The target is a homolog of 1,2-dihydroxy-3-keto-5-methylthiopentene dioxygenase from Ascarididae, a family of roundworms. The site of interest spans a helix, several neighbouring strands and nearby loops, where hydrophobic side chains lie among lysines, serines and acidic residues.

Target sequence: MHAWQMERYACGDRRLPHHVFPPKILTPDQLHTLTGVVYYKVDIDDPNALKKRLSKVKSERNVSSSDIFQINSSFPDFEQKLEELYEPVVKDEDSVYLIMEGSAYYDVEKEEDDWIRINVEKGDLLVIPKGLPHRFTVTPKVHVFKNSSFTEKQ

The binder is a nanobody (VHH) with this starting sequence: QVKLQESGGGLVQPGESLTLSCAVSVRIDNFLLLGWYRQAPGKQREMVASIFFSGNANYLDSVKGRFTVSRDNTKNTVKLQMNSLKPEDTAIYYCNAISIRILEAIEYWGQGTQVTVSS

Predicted starting complex, target first:
């Protein structure tokens, strides 16, 4: 997982890094302090480590439902779906995302027009707090992206 | 309830091939991992092959190059092609699946199928 300050009013391909110059890279602790976003690394390739890490995250949360999302660059509606997903959303509950395949950007708006871009890949788990505007796109080289999303009890 | 049913085991001579099949009672495109474990008499159960949702596979070193795991999401089946079988491959072979639901990794097991390679 890598996170950075985005340039204001970024132009061109939304799937480029769009970091400020020189780059301002954020640690997981800095990301949490600035935005409330929580990060966990999950060793998704090791079943025992996977179970242990998920059990710890579950003990901290009251998750009531889950869903699986997938997008594939070979599907005819790929570009339309990416455009829809880039529209910022604000949720009334915390959102938990576990990345199972591919890589993506989750952007969070810490202040009006002030975005942090979070690059996630397989084995990354993000918690985006309720009320924090966020948007999604995939990285330029991705062919298939898949995550599990989890919703806390309302 | 998820059910896993193995088939294709049997008695063979060294150097022969077998194909194991695992039928899954639900769609497998949502499982994280599918695979095969084996247990020989007096030994602990060991992972033989696993395959991720993406199609990436991992193998026990002693079977690499001889065994191939595959999945068919349309038929909800997982297969293990076993070539160049050796007496040391004699074991009960178990189908295994892992799903993630509500931040929990859930494991499912089949009943097992016997593979015997005569010495």
């Amino acid at each position: 997982m890598h996170a950075w300050q985005m340039e204001r009013y970024a132009c061109g391909d939304r799937r480029l890094p769009h970091h400020v110059f020189p780059p301002k890279i954020l640690t997981p602790d800095q990301l949490h302090t600035l935005t409330g976003v929580v990060y966990y690394k999950v060793d998704i390739d090791d079943p025992n480590a996977l179970k242990k890490r998920l059990s710890k995250v579950k003990s901290e949360r009251n998750v009531s439902s889950s869903d699986i999302f997938q997008i594939n660059s070979s599907f005819p509606d790929f570009e339309q779906k990416l455009e829809e997903l880039y529209e910022p959303v604000v949720k009334d509950e915390d959102s938990v995302y576990l990345i199972m395949e591919g890589s993506a950007y989750y952007d969070v708006e810490k202040e009006e027009d002030d975005w942090i871009r979070i690059n996630v890949e397989k084995g990354d788990l993000l918690v985006i707090p309720k009320g924090l505007p966020h948007r999604f796109t995939v990285t330029p080289k991705v062919h298939v992206f898949k995550n599990s999303s989890f919703t806390e009890k309302q | 309830q998820v059910k896993l049913q193995e088939s294709g085991g049997g008695l063979v001579q060294p150097g022969e091939s077998l194909t194991l099949s695992c039928a899954v009672s639900v769609r497998i495109d949502n499982f994280l991992l599918l695979g095969w474990y084996r247990q020989a008499p007096g030994k602990q159960r060991e992972m033989v092959a696993s395959i991720f949702f993406s199609g990436n596979a991992n193998y026990l070193d002693s079977v690499k190059g001889r065994f191939t795991v595959s999945r068919d999401n349309t038929k909800n089946t997982v297969k293990l092609q076993m070539n160049s079988l050796k007496p040391e491959d004699t074991a009960i072979y178990y189908c295994n699946a892992i799903s993630i639901r509500i931040l929990e990794a859930i494991e499912y097991w089949g009943q097992g199928t016997q593979v015997t390679v005569s010495s």

Numbering is sequential along each chain and follows no antibody scheme. The structures and the binding outcomes drawn from them are all computed, not measured. Each candidate makes one or two replacements in the running best, initially the starting design, and is compared with it.

## Candidate 1: L103F

Binder L103, in CDR3, nestles against target V57, K58, V63 and F150. How does L103F alter the way the binder recognises the target?

Predicted recognition worsens, and the starting design stays. The variant has no reliable pose to inspect, but a rigid aromatic ring may fit this hydrophobic spot less well than leucine.

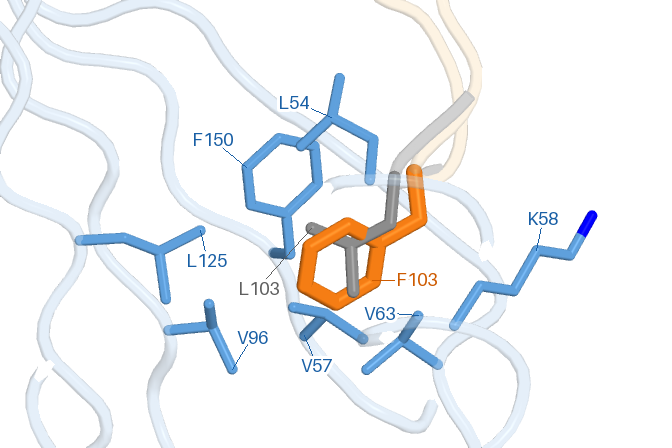
L103F is shown with the old side chain gray, the new one orange, and target residues including V57, K58, V63 and F150 blue. The close-ups each come from a single predicted structure, whose polar contacts are dashed; some don't hold up in repeat predictions, and the text doesn't count them.

## Candidate 2: L103I

L103I puts an isomer of leucine against the same target residues. Is this variant worth synthesizing if the goal is tighter binding?

No, it is predicted to bind worse, so leucine remains. Its placement is uncertain. Isoleucine matches leucine in size but branches closer to the backbone, which suggests that shape matters here.

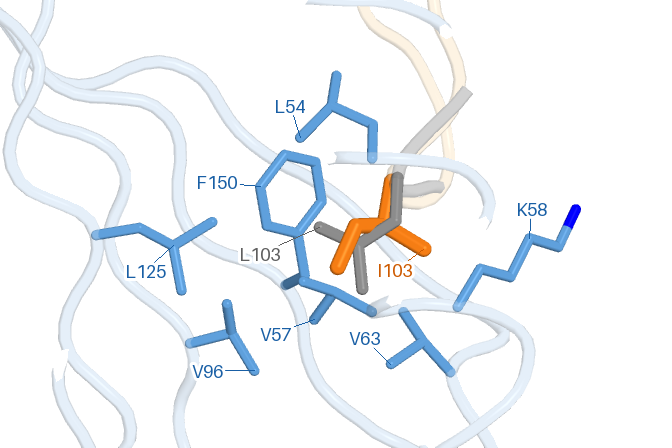
L103I is shown among target L54, V57, K58, V63 and F150.

## Candidate 3: N58R and R101Y

Binder N58, in CDR2, has no lasting contact with the target, while R101, in CDR3, only grazes target S66. What do N58R and R101Y together do to binding?

They strengthen predicted binding, and both enter the running best. R58 forms a salt bridge with target D43 and rests against D45, while Y101 still just brushes S66. Binder I102 gains contact with target S65, though binder S54 leaves target E101 and binder E104 loses its salt bridge to target K58. Pairing arginine with an acidic patch is a plausible benefit, but neither replacement is tested alone.

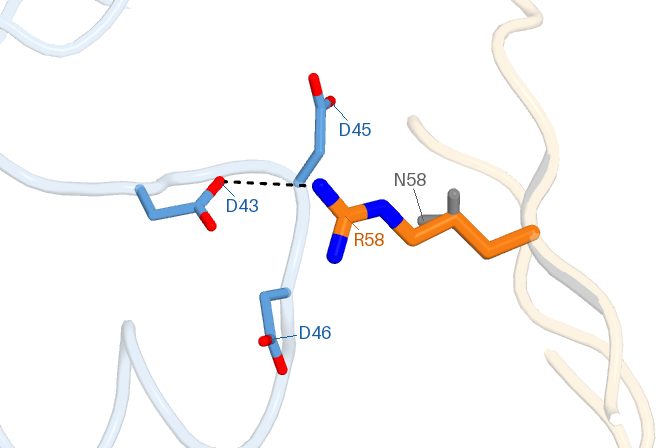
N58R is shown near target D43, D45 and D46, with the old binder laid onto the new pose.

## Candidate 4: A105G

Binder A105, in CDR3, lies against K51 on the target helix. How does A105G change recognition?

Modelled recognition becomes much worse, and alanine is retained. No dependable pose emerges. Glycine removes a methyl group and frees the backbone, so it may cost both packing and loop order.

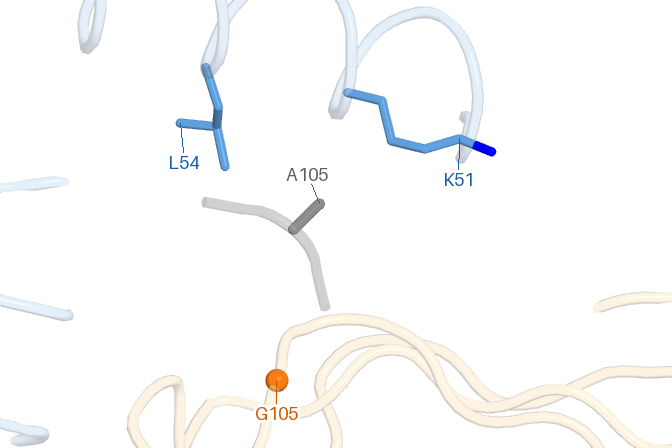
A105G is shown beside target K51 and L54, with the variant laid onto the earlier design's pose.

## Candidate 5: L33R and E104M

Binder L33, in CDR1, touches target P47, and binder E104, in CDR3, leans on target K58. Is a variant with L33R and E104M worth making for tighter binding?

No, it is expected to bind far worse, and both replacements are dropped. The binder cannot be placed with confidence. Arginine brings charge to a nonpolar contact, and methionine removes a negative charge beside a lysine. Either or both could be responsible.

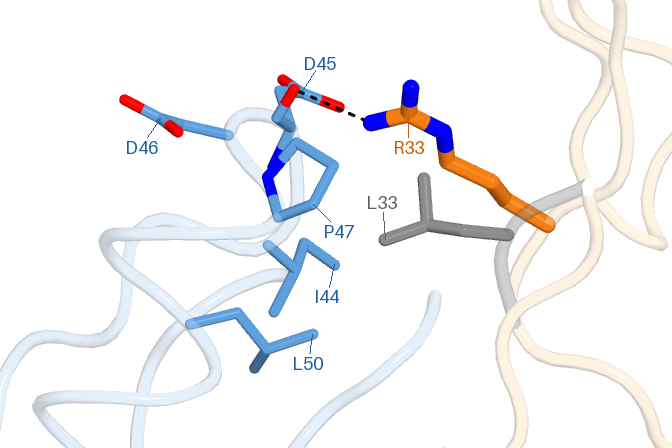
L33R is shown with target I44, D45, D46, P47 and L50.

## Candidate 6: I102L

Binder I102, in CDR3, makes backbone hydrogen bonds to target K58 and S66 and lies along V63, S64 and S65. What does I102L do to binding?

It strengthens computed binding and is carried forward. Leucine keeps those interactions and also packs against target S66. Binder F52 picks up target M100 and binder S54 regains target E101, while binder L32 loses target L50. Moving the branch outward probably lets the side chain settle better along the strand.

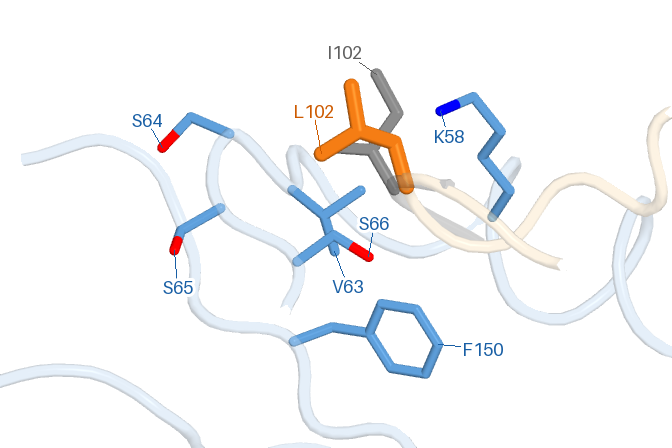
I102L is shown alongside target K58, V63, S64, S65 and S66.

## Candidate 7: I100M

Binder I100, in CDR3, sits against the hydrophobic target residues L50, L54 and F150. How does I100M affect recognition of the target?

Predicted recognition falls sharply, so isoleucine stays. With no trustworthy pose, we can only infer that a compact, branched side chain suits this patch better than a longer, flexible one.

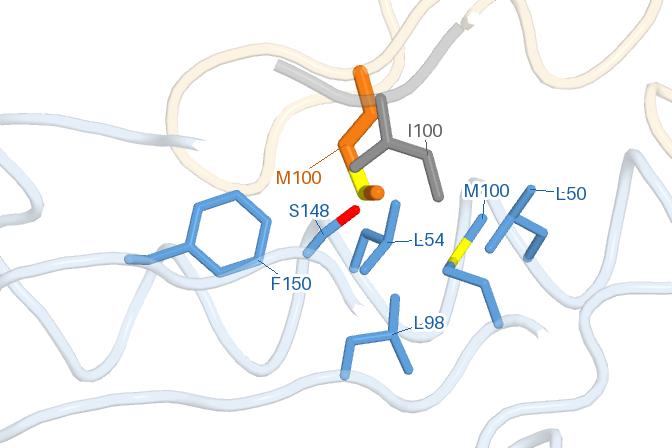
I100M is shown among target L50, L54, L98, M100 and F150.

## Candidate 8: L103W

Binder L103 still contacts target V57, K58, V63 and F150. Would L103W be worth synthesizing to tighten binding?

No, its predicted binding is far worse, and it is set aside. The modelling finds no convincing arrangement. Tryptophan's double ring is likely too bulky for the space leucine occupies.

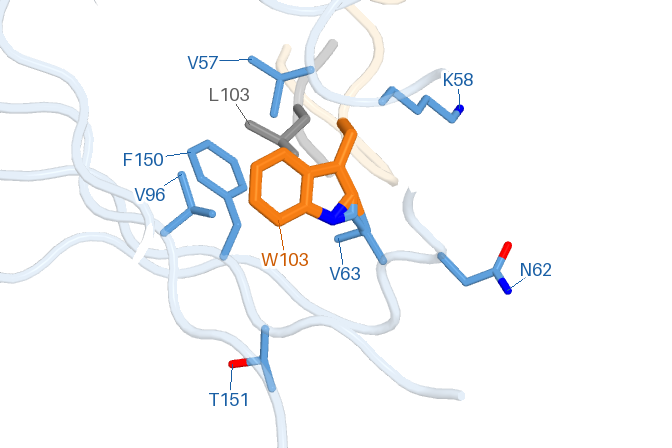
L103W is shown near target V57, K58, N62, V63 and F150.

## Candidate 9: D29H and E107Y

Binder D29, in CDR1, makes a backbone hydrogen bond to target K146. Binder E107, in CDR3, packs against target K51 and forms a salt bridge with it. What do D29H and E107Y do to binding?

They weaken modelled binding, and neither is kept. H29 preserves the backbone bond and adds a hydrogen bond to target Q70, while Y107 trades target K51 for P47. Binder F52, I98 and A105 lose their respective contacts with target M100, P47 and K51. The lost salt bridge and packing may outweigh the gains, though the two replacements' effects cannot be separated.

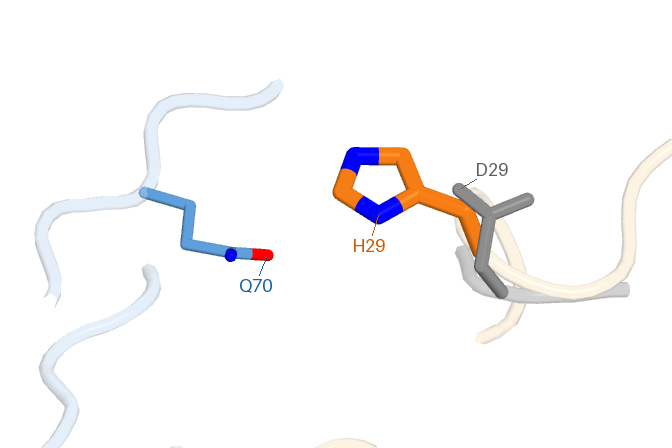
D29H is shown next to target Q70.

## Candidate 10: F52Y and L103W

Binder F52, in CDR2, touches target I44, M100 and K122, while binder L103 meets target V57, K58, V63 and F150. How do F52Y and L103W together alter recognition?

Computed recognition is much worse, and the running best stands. The pose is unresolved. L103W alone produces a large loss too, so this candidate says little about tyrosine at binder position 52.

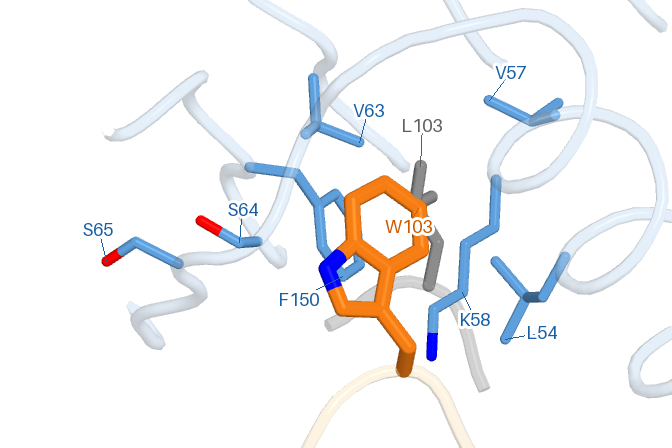
L103W is shown with target L54, V57, K58, V63, S65 and F150.

## Candidate 11: S54A

Binder S54, in CDR2, rests against target E101. Is S54A worth making if you want tighter binding?

Probably not, since predicted binding is about the same, and serine stays. Alanine keeps the contact with E101, suggesting that the serine hydroxyl contributes little.

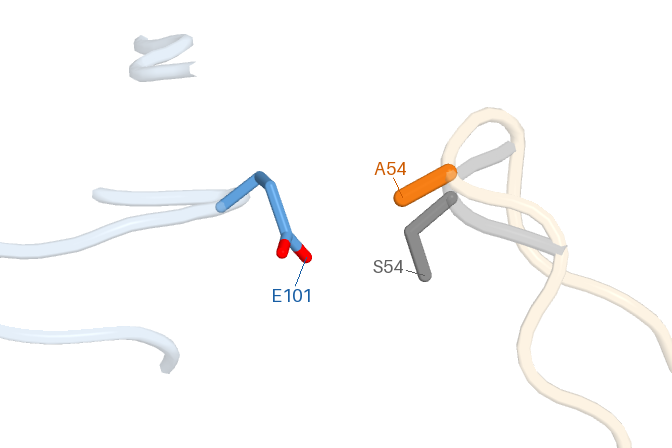
S54A is shown beside target E101.

## Candidate 12: N56H

Binder N56, in CDR2, makes only glancing contact with target K122. What does N56H do to binding?

Nothing notable happens: modelled binding holds roughly steady, and the replacement is not adopted. Histidine finds no consistent partner, as would be expected for a position at the fringe of the interface.

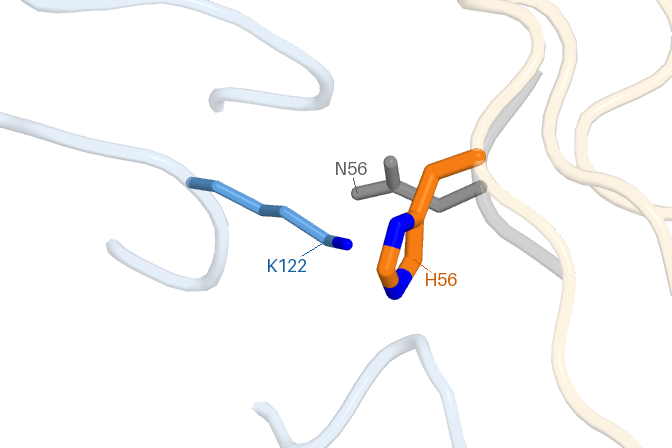
N56H is shown with target K122.

## Candidate 13: L103E

Binder L103 touches the positively charged target K58 as well as V57, V63 and F150. How does L103E change the way the binder recognises the target?

Predicted recognition worsens greatly, and leucine is retained. No credible pose results. Burying a carboxylate among nonpolar side chains probably costs more than a nearby lysine can repay.

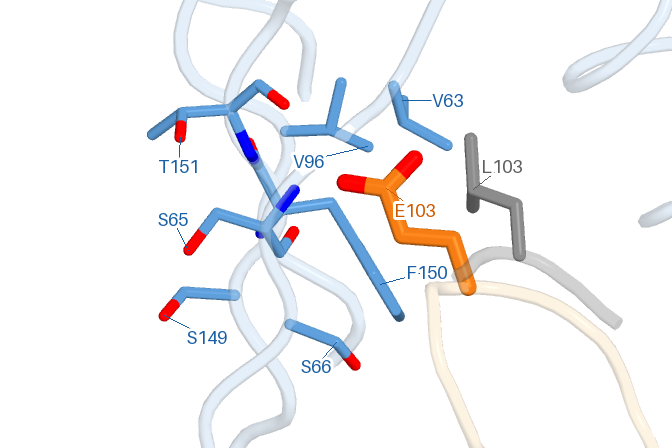
L103E is shown near target V63, S65, S66, V96 and F150, with the variant laid onto the earlier design's pose.

## Candidate 14: L103Y

L103Y puts a ring with a hydroxyl where leucine meets target V57, K58, V63 and F150. Does this variant merit synthesis for tighter binding?

No, it is expected to bind far worse and is discarded. Its position on the target is unclear. Taken together, the aromatic, charged and isomeric replacements suggest that this spot selects for both leucine's shape and its nonpolar character.

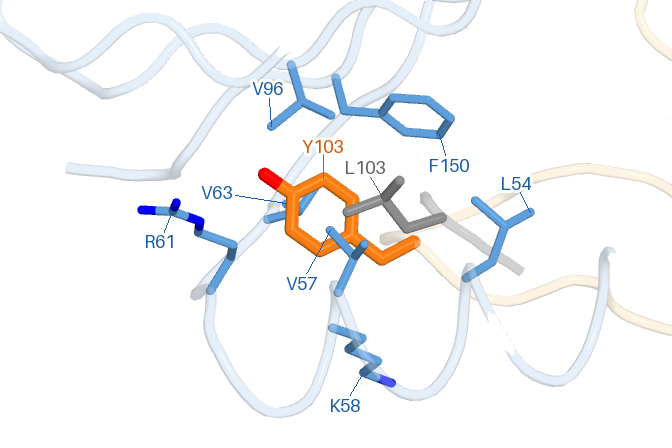
L103Y is shown among target V57, K58, R61, V63 and F150.

## Candidate 15: S54G and L102S

Binder S54 touches target E101. Binder L102 lies along target V63 through S66, with backbone hydrogen bonds to K58 and S66. What do S54G and L102S do to binding?

They weaken predicted binding, so neither carries forward. G54 scarcely reaches E101, and S102 keeps only the backbone bond to K58. Binder N30 loses target I68 and binder R58 loses a hydrogen bond to the backbone of target D45, although binder L32 regains target L50. Lost packing along the strand is a likely cause, but glycine may also contribute.

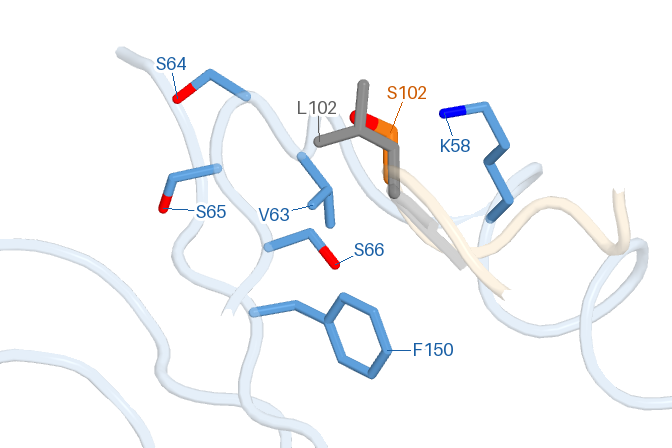
L102S is shown alongside target K58, V63, S64, S65 and S66.

## Candidate 16: F52H

The ring of binder F52 contacts target I44, M100 and K122. How does F52H alter recognition?

Predicted recognition improves, and H52 joins the running best. Histidine gives up I44, stays against K122 and forms a hydrogen bond to the backbone of target M100. The smaller, polar ring probably helps by satisfying a backbone group with which phenylalanine cannot hydrogen-bond.

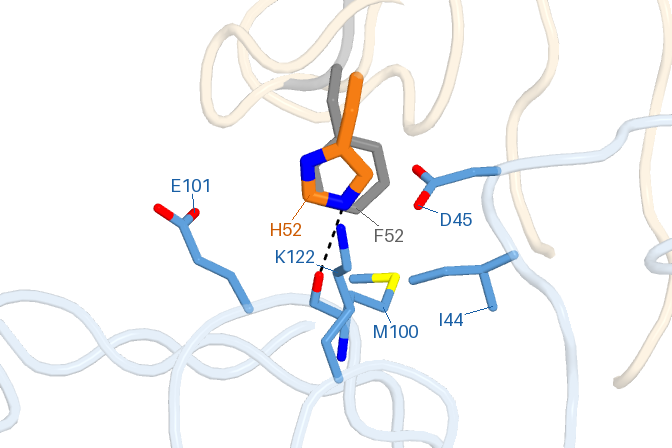
F52H is shown with target I44, D45, M100, E101 and K122.

## Candidate 17: F53I

Binder F53, in CDR2, lies against target M100, E101 and K146. Is F53I worth synthesizing for tighter binding?

Yes, it likely is: computed binding improves, and the replacement is kept. I53 retains M100 and K146 but leaves E101. Binder I100 gains target L98, while binder L33 loses target D45. A smaller side chain may let the binder seat better, though the contacts alone do not clearly explain the gain.

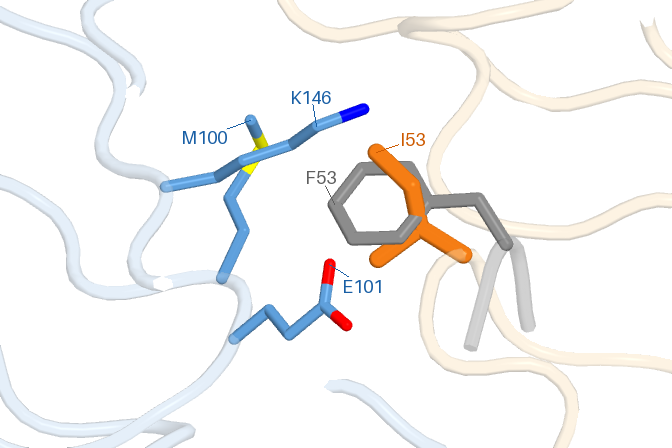
F53I is shown beside target M100, E101 and K146.

## Candidate 18: I100V

Binder I100 now touches target L50, L54, L98 and F150. What does I100V do to binding?

Predicted binding stays about level, so isoleucine remains. Valine loses target L50 but keeps the others, and binder L32 takes up contact with L50, perhaps compensating. Set beside I100M, this suggests that a compact, branched shape matters more than exact size.

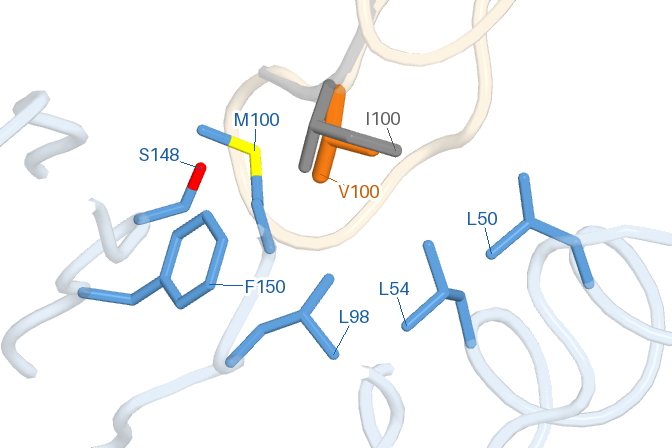
I100V is shown among target L50, L54, L98, M100 and F150.

## The resulting design

The overall best is candidate 17, which carries F52H, F53I, N58R, R101Y and I102L. It is predicted to bind far better than the starting design, and its interface is modelled with confidence.

Final sequence: QVKLQESGGGLVQPGESLTLSCAVSVRIDNFLLLGWYRQAPGKQREMVASIHISGNARYLDSVKGRFTVSRDNTKNTVKLQMNSLKPEDTAIYYCNAISIYLLEAIEYWGQGTQVTVSS

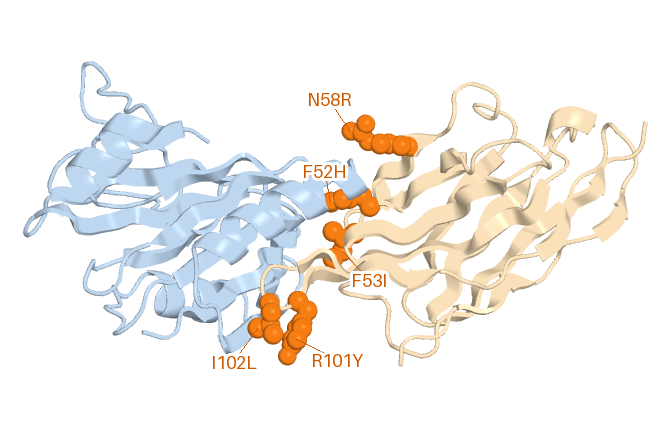
The whole final complex is shown with the target pale blue, the binder pale orange, and side chains that differ from the start as orange spheres.

## What this target wants from a binder

The predictions favor a CDR3 that presents closely fitting aliphatic side chains. Binder position 103 prefers leucine, against target V57, K58, V63 and F150, to every alternative tried. Position 100 accepts isoleucine or valine against target L54, L98 and F150. Position 102 does best with leucine along target S64 through S66, with backbone hydrogen bonds to K58 and S66. Binder A105 and E107 are worth keeping against target K51, although the evidence for the E107 salt bridge comes from a paired replacement.

In CDR2, the predictions favor histidine at 52, bonded to the backbone of target M100, and isoleucine at 53, against target M100 and K146. Binder R58, which forms a salt bridge with target D45 in the final model, and Y101 in CDR3, which rests on target S66, are supported only as a pair. Binder positions 54 and 56 appear tolerant of the single replacements tried.

The changes to avoid, by these predictions, are aromatic rings, isoleucine or glutamate at binder position 103, methionine at 100 and glycine at 105. The pairs L33R with E104M, D29H with E107Y, and S54G with L102S are also disfavored. On this surface, hydrophobicity seems to pay only when the side chain's shape also fits.